Interviewer: The target is a bacterial DUF465 domain-containing protein, with this sequence: MENYSAEHNELVNQLRALYKKHRELDNFIVQRYNEYAPNEEIVRLKTKKLWYKDEIHRLETNLRTLA

The starting antibody Fv, numbered sequentially along each chain, is: VH: QVQLQESGPGLVAPSQSLSITCTVSGFSLTSNSFNWVRQPPGKGLEWLGMIYYKGWKFYNSALKSRLSISKDNSKSQVFLKMNSLHTDDTARYYCARQKAFLLKYWGQGTTLTVSS VL: DIVLTQSPASLSASVGETVTITCRASGNINSLDAWYQQKQGKSPQLLVYSDPYLADGVPSRFSGSGSGTQYSLKINSLQPEDFGSYYCQHEDGFVVTFGGGTKLEIK

Structure prediction before any mutation:
């Protein structure tokens, strides 16, 4: 039986929050593209999407290290 | 244990430049991102900018022309530089370590007074 | 840029009361990133993030909610240690914005 540590629970919650934010950003990019948002904004949003991918990967790796 | 400690000049004359150092222990600068936030006396928090662990930098648009953020990974230090100081720049200056999209760890802050 | 307007700017309440602090965004945001608590003379501390998550050690009497442009922090059964200032936060593609703050004073 595993007792979840405070560190484990924090990582899980932060991952869930990151997944949520990443999904919202995907939808928001589509919305802003369809609204003819300036290219600079679209590039910035897509760069943030790459940041979410990096952060999710890093936290998933940390969680596996705790197991 | 996480430690973020800001250090700076304390008192600076108008029109001069500010340099504040955040000294970091317990975390590598190559895997962590840092933000600068200031708070004028009796007022709220104002985000200044951040440096991403890969080196990307982002700034408060109103202050962008006067700000520069950099780091020295070997010294575990993050730097804030601000030019052309005004008395309105009087504030407590914080560095904060970003975890996910959150400012989870904050230093104690260092006070800057801009006065003639 | 998105502006976060908090209300009220200050609030007095008694121990045991339930209070609600609001944060209004000047344009639609998908969700609010976080709420911070700052006690006098101390650094800000993360309190609630990306509703419904609580930072480590934050009691369950704190909760965040909202969508679109309207967000709230609710504190049930107010305790003496809850006084201080509260700030909402959002980031929009790396650019971070804080609300103006709400000062909570315990009677």

Designer: All structures and effects here come from computation, not from experiment.

Interviewer: Round one changes VL Ser31 to Glu and VL Phe94 to Asn. The serine hydrogen-bonds to target Lys21 and Glu24, and the phenylalanine lies against Thr47, Lys48 and Trp51. What happens?

Designer: Predicted binding is about the same, so the starting Fv remains the working design. Glu31 forms salt bridges with target Arg16 and Lys20, while Asn94 only grazes Lys48. Gains and losses may cancel.

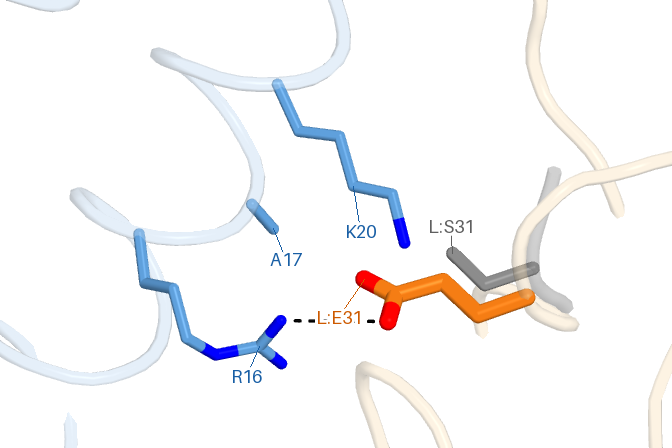
VL Ser31 to Glu near target Arg16, Ala17 and Lys20, with the old binder overlaid on the new pose (old side chain gray, new orange, target blue). Each close-up shows one of several predicted models, with close polar atoms joined by dashes; the text follows the consensus of the predictions, so the two can differ.

Interviewer: What about VH Tyr53 to Asp with VL Tyr49 to Asp? The first rests on target Arg58, the second on Asn13, Gln14 and Ala17.

Designer: The pair is computed to be strongly unfavorable. No reliable binding arrangement emerges. Replacing broad rings with short, charged side chains probably removes too much contact surface.

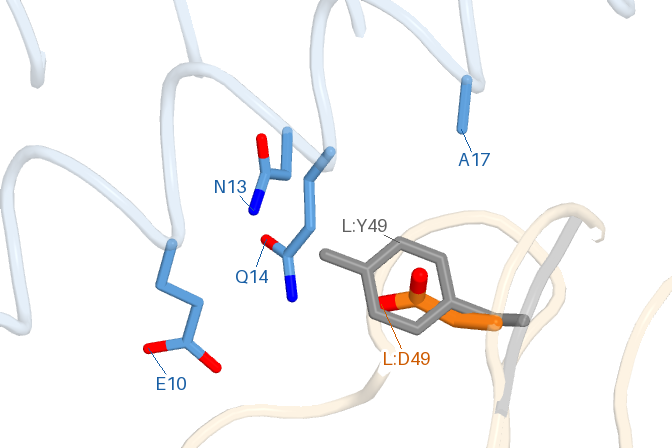
VL Tyr49 to Asp, overlaid on the earlier pose, with target Glu10, Asn13, Gln14 and Ala17.

Interviewer: And VH Tyr53 to Leu alone, at that Arg58 contact?

Designer: The predicted effect is neutral. Leucine hardly reaches Arg58, but VH Phe58 now meets target Arg44 and the VH Ala100 backbone bonds to Glu55, perhaps compensating.

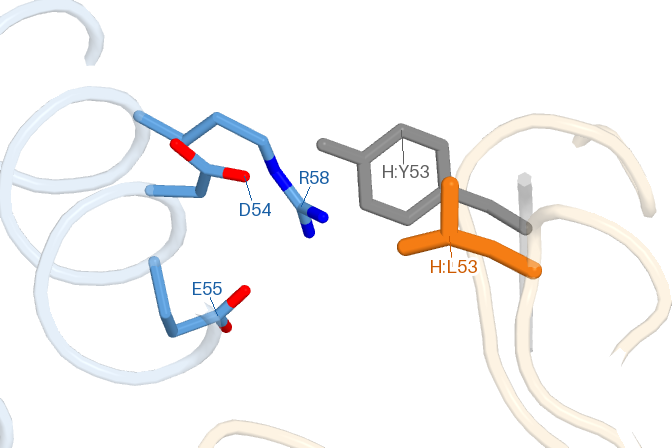
VH Tyr53 to Leu with target Asp54, Glu55 and Arg58.

Interviewer: VH Tyr52 touches target Trp51 and hydrogen-bonds to Asp54. How does Tyr52 to Met fare?

Designer: It is predicted to bind about as tightly. Methionine keeps the Trp51 contact without the hydrogen bond, suggesting that nonpolar contact is enough here.

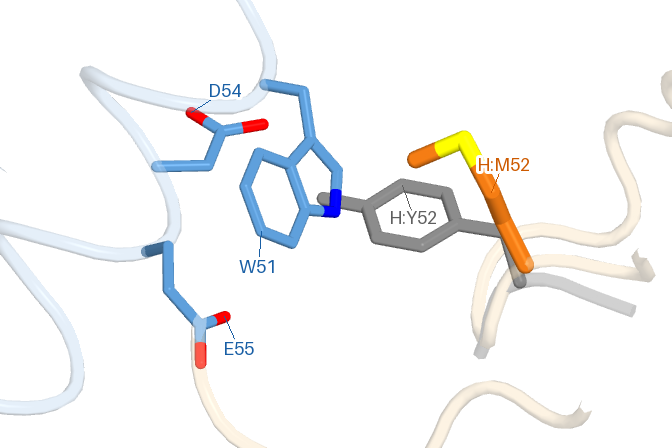
VH Tyr52 to Met with target Trp51, Asp54 and Glu55.

Interviewer: Next is VL Tyr49 to Trp, at the framework position facing target Asn13, Gln14 and Ala17.

Designer: Again the prediction shows little change, and the working design stands. Tryptophan still covers Asn13 and Gln14, though not Ala17. A larger ring seems tolerated without adding anything.

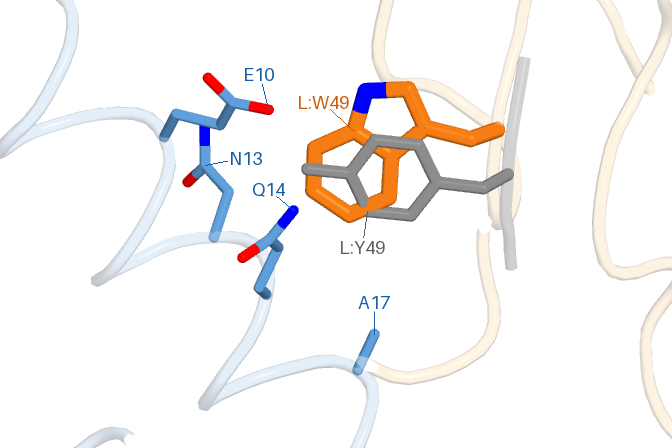
VL Tyr49 to Trp with target Glu10, Asn13, Gln14 and Ala17.

Interviewer: Suppose we combine VH Tyr52 to Arg with VL Gly93 to Glu. The tyrosine contacts target Trp51 and Asp54, and the glycine just skims Arg44 and Lys48.

Designer: That variant is predicted to bind more weakly. Arg52 pairs with target Glu55 and Glu93 with Arg44, but position 52 leaves Trp51, and VL Ser31 loses its bonds to Lys21. Exposed salt bridges compete with water and may not repay those losses.

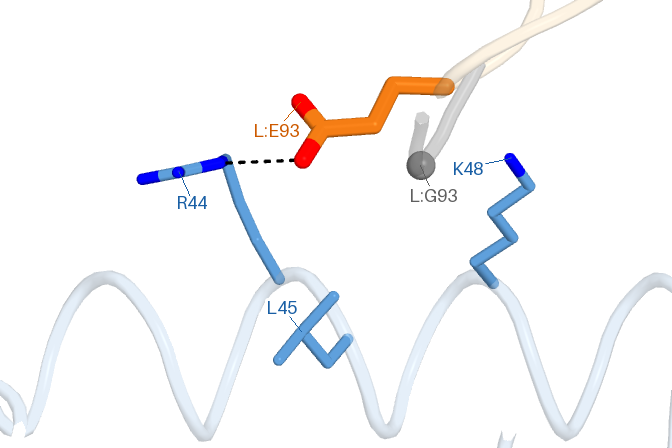
VL Gly93 to Glu with target Arg44, Leu45 and Lys48.

Interviewer: What of VL Tyr49 to Phe with VL Tyr53 to Pro? Both tyrosines touch target Asn13 and Ala17, with Tyr49 also on Gln14 and Tyr53 on Arg16.

Designer: The predicted effect is negative. Pro53 retains only Asn13, which Phe49 merely brushes. Reduced coverage of this helix is the likely cause, though neither substitution can be singled out.

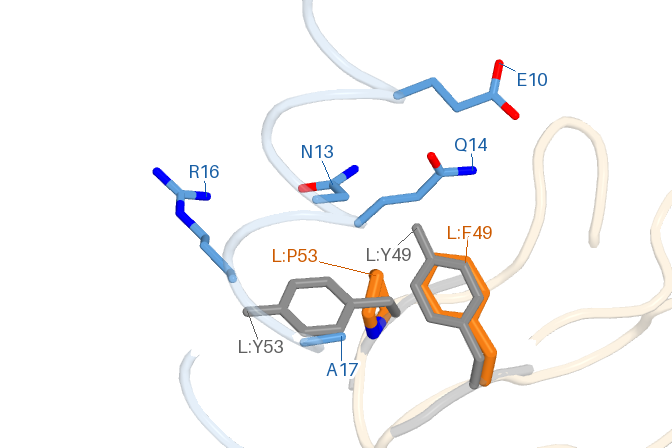
VL Tyr49 to Phe and Tyr53 to Pro with target Glu10, Asn13, Gln14, Arg16 and Ala17.

Interviewer: Now VL Gly93 to Tyr, where the glycine sits loosely by target Arg44 and Lys48.

Designer: This is computed to be favorable and becomes the working design. The ring settles against target Leu25, Phe28, Leu45 and Lys48. Covering this largely hydrophobic patch, which glycine left open, apparently outweighs the loss of VL Ser31's hydrogen bonds.

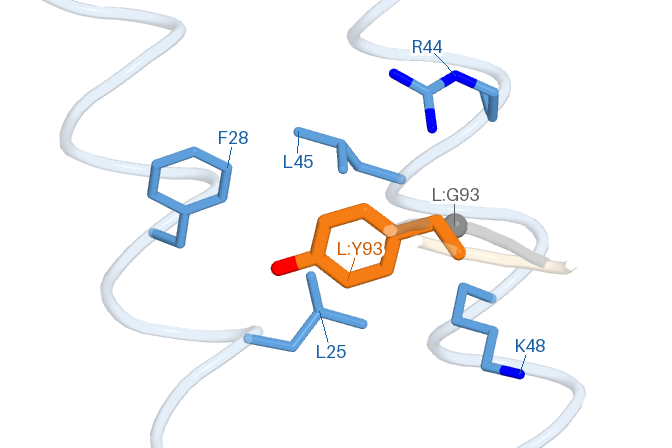
VL Gly93 to Tyr with target Leu25, Phe28, Arg44, Leu45 and Lys48.

Interviewer: Then come VL Leu32 to Met and VL Phe94 to Pro. The leucine has no lasting target contact, while the phenylalanine meets Thr47, Lys48 and Trp51.

Designer: Together they are predicted to bind more weakly. Neither new residue holds the target, and VL Glu91 loses its Lys48 salt bridge. Since asparagine at 94 was tolerated in another pairing, proline's backbone constraint may matter more than the missing ring, though Met32 could contribute.

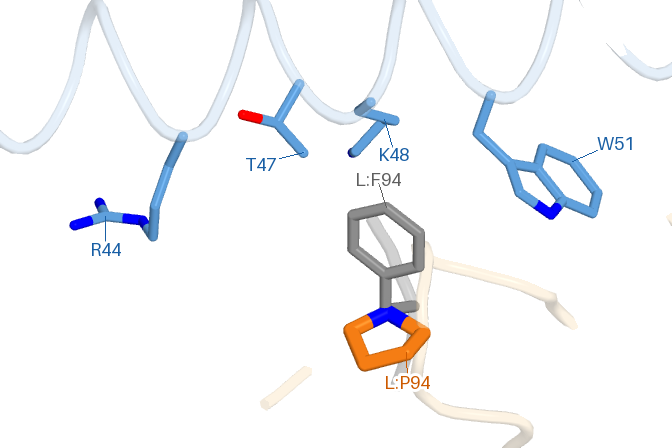
VL Phe94 to Pro with target Arg44, Thr47, Lys48 and Trp51.

Interviewer: In the working design, VL Tyr53 leans on target Asn13. What does Tyr53 to Arg do?

Designer: It is computed to be unfavorable. Arginine keeps that contact and adds a hydrogen bond, but brings positive charge close to target Arg16. Repulsion is a plausible explanation.

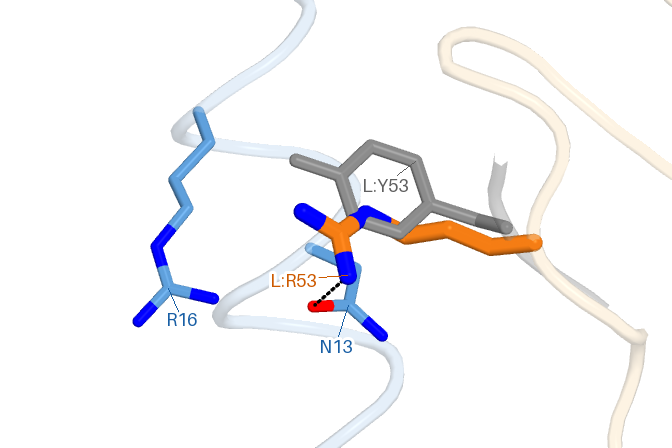
VL Tyr53 to Arg with target Asn13 and Arg16.

Interviewer: And VL Glu91 to Pro, where the glutamate forms a salt bridge with target Lys48?

Designer: Weaker binding is predicted. Proline makes no persistent contact, and VH Phe101 slips off target Ala17 and Lys21. The substitution may both remove a useful charge and disturb the neighboring loops.

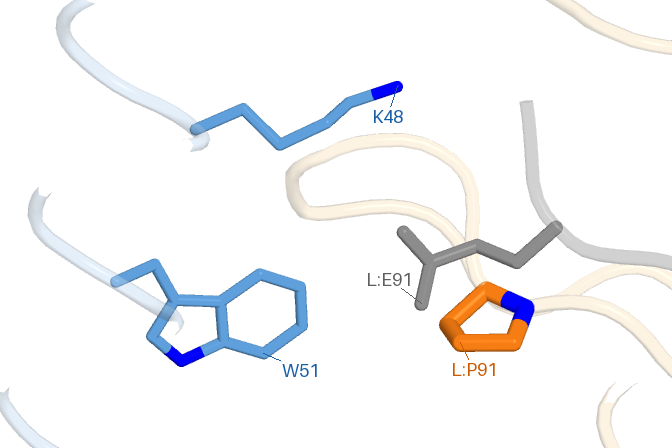
VL Glu91 to Pro with target Lys48 and Trp51.

Interviewer: VH Leu102 only brushes target Gln14. How about Leu102 to Thr?

Designer: The predicted effect is negative. Threonine brushes Gln14 just as lightly, so the contacts leave this unexplained. Leucine might help support its own loop.

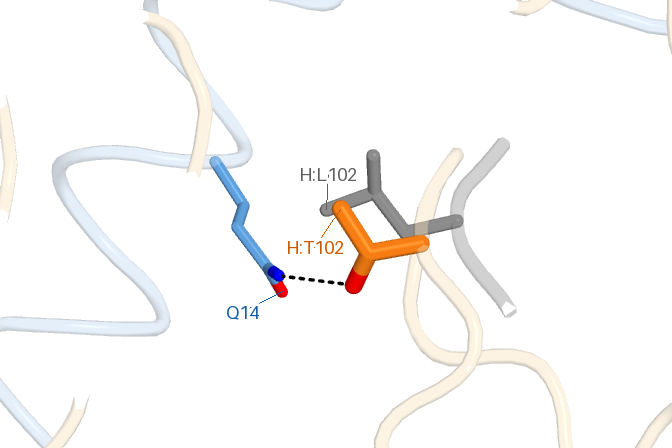
VH Leu102 to Thr with target Gln14.

Interviewer: VH Lys54 makes a salt bridge with target Asp54. What follows from Lys54 to Ala?

Designer: That is computed to be unfavorable. Alanine is too short to reach the target, and VH Tyr53 also stops resting on Asp54. The charge pair appears to help anchor this loop.

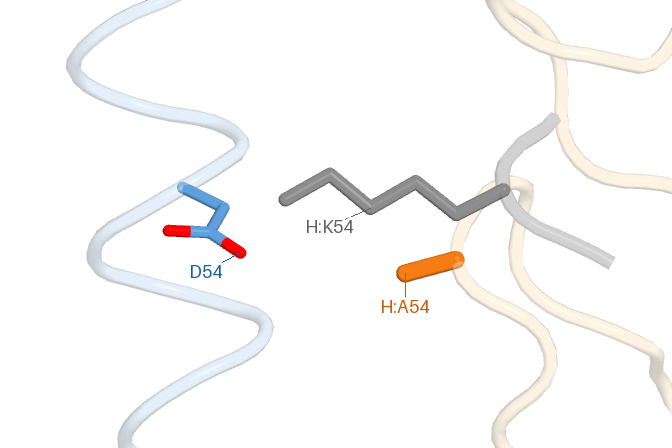
VH Lys54 to Ala with target Asp54.

Interviewer: Consider VL Asp92 to Leu with VL Val96 to Tyr. The aspartate grazes target Arg44, and the valine has no regular target contact.

Designer: This variant is predicted to bind more tightly, and both substitutions enter the working design. Leu92 only skims target Tyr52 and Tyr96 stays off the target, although VL Tyr49 gains a hydrogen bond to Asn13. The benefit may be indirect, and cannot be assigned to either substitution.

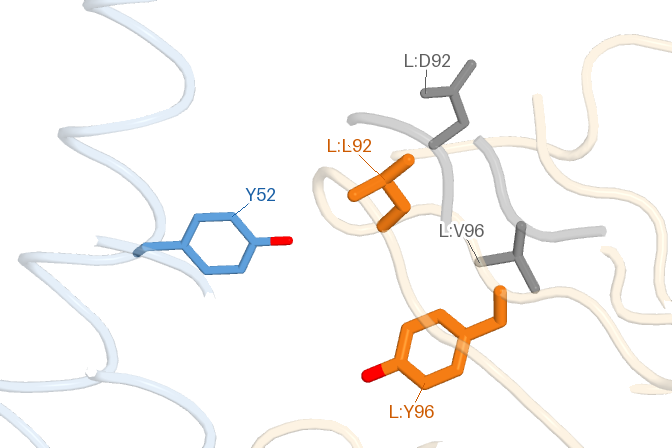
VL Asp92 to Leu and Val96 to Tyr with target Tyr52.

Interviewer: How about VH Tyr53 to Asn with VL Tyr49 to Val? The VH tyrosine now contacts target Asp54 and Arg58, the VL tyrosine Glu10 and Asn13, and each makes a hydrogen bond.

Designer: The predicted effect is strongly negative. Asn53 scarcely reaches Arg58, and Val49 only grazes Glu10 and Gln14. As with the aspartates, shrinking both rings probably loosens separate parts of the interface at once.

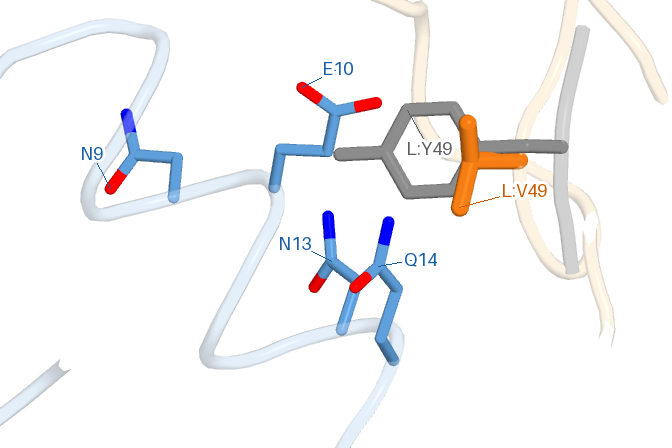
VL Tyr49 to Val with target Asn9, Glu10, Asn13 and Gln14.

Interviewer: Take VL Ser50 to Ala with VL Tyr53 to Phe. The serine lightly touches target Asn13 and Ala17, and the tyrosine rests on Asn13.

Designer: Predicted binding is essentially unchanged, so neither is kept. Phe53 preserves the Asn13 contact and Ala50 still skims Ala17, suggesting that both hydroxyls are dispensable.

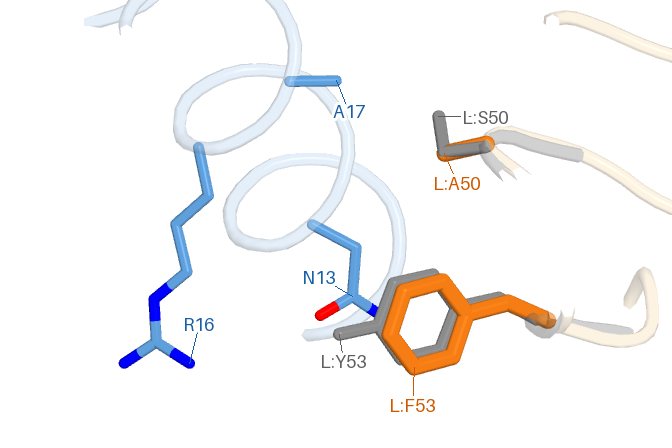
VL Tyr53 to Phe and Ser50 to Ala with target Asn13, Arg16 and Ala17.

Interviewer: What about VH Lys99 to Ile with VL Leu92 to His? The lysine has a salt bridge to target Glu10 and a backbone hydrogen bond to Gln14, while the leucine just reaches Tyr52.

Designer: The result is predicted to bind much more weakly. Ile99 gives up both bonds and merely brushes Gln14, and His92 has no stable contact. Losing the lysine's polar anchoring is a likely cause, but histidine may share responsibility.

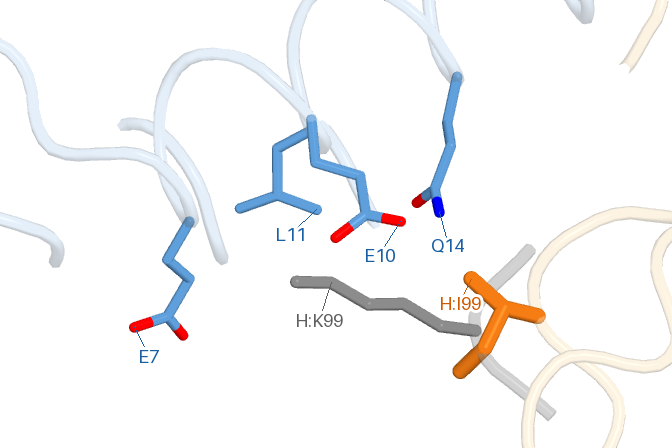
VH Lys99 to Ile with target Glu7, Glu10, Leu11 and Gln14.

Interviewer: VH Gln98 makes only slight contact with target Glu55. What does Gln98 to Asp do?

Designer: It is computed to be favorable and joins the working design. Asp98 puts negative charge near Glu55, so its own contact does not explain the gain. VH Ala100 now meets target Leu18, and VH Phe101 trades Ala17 for target Tyr52, so the loop may sit better.

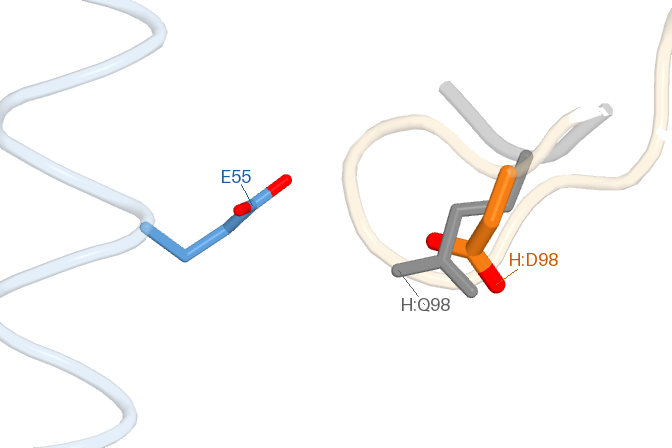
VH Gln98 to Asp with target Glu55.

Interviewer: Which design is best overall?

Designer: That one, carrying VH Gln98 to Asp and VL Asp92 to Leu, Gly93 to Tyr and Val96 to Tyr. It is predicted to bind far more tightly than the starting Fv, with a confidently modelled interface. Its sequence is: VH: QVQLQESGPGLVAPSQSLSITCTVSGFSLTSNSFNWVRQPPGKGLEWLGMIYYKGWKFYNSALKSRLSISKDNSKSQVFLKMNSLHTDDTARYYCARDKAFLLKYWGQGTTLTVSS VL: DIVLTQSPASLSASVGETVTITCRASGNINSLDAWYQQKQGKSPQLLVYSDPYLADGVPSRFSGSGSGTQYSLKINSLQPEDFGSYYCQHELYFVYTFGGGTKLEIK

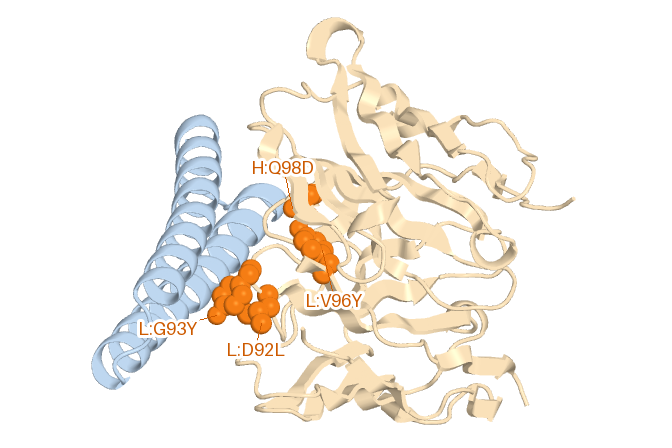
The final complex, with the target pale blue, the binder pale orange and the substituted side chains as orange spheres.

Interviewer: So what does this target want from a binder?

Designer: The predictions favor nonpolar cover across its helices. In the final model, VL Tyr93 lies against target Leu25, Lys48 and Tyr52, and VH Phe101 against Leu18, Lys21 and Tyr52, while VH Trp56, VH Phe58 and VL Phe94 surround Trp51. VL 49 and VL 53 suit aromatic rings beside target Asn13, and VH 52 and VH 53 accept tyrosine or a sizeable hydrophobic residue.

They also favor complementary charges: VH Lys54 at target Asp54, VH Lys104 near Glu10, and VL Asp33 and Glu91 at Lys21. VH Lys99, Leu102 and Asp98, and the VL Leu92 and Tyr96 pair, look worth keeping, though some of their effects seem indirect.

The predictions argue against shrinking VH Tyr53 and VL Tyr49 together, placing positive charge beside target Arg16, and introducing proline at the VL positions tried. New salt bridges are not enough to improve predicted binding when other contacts are lost.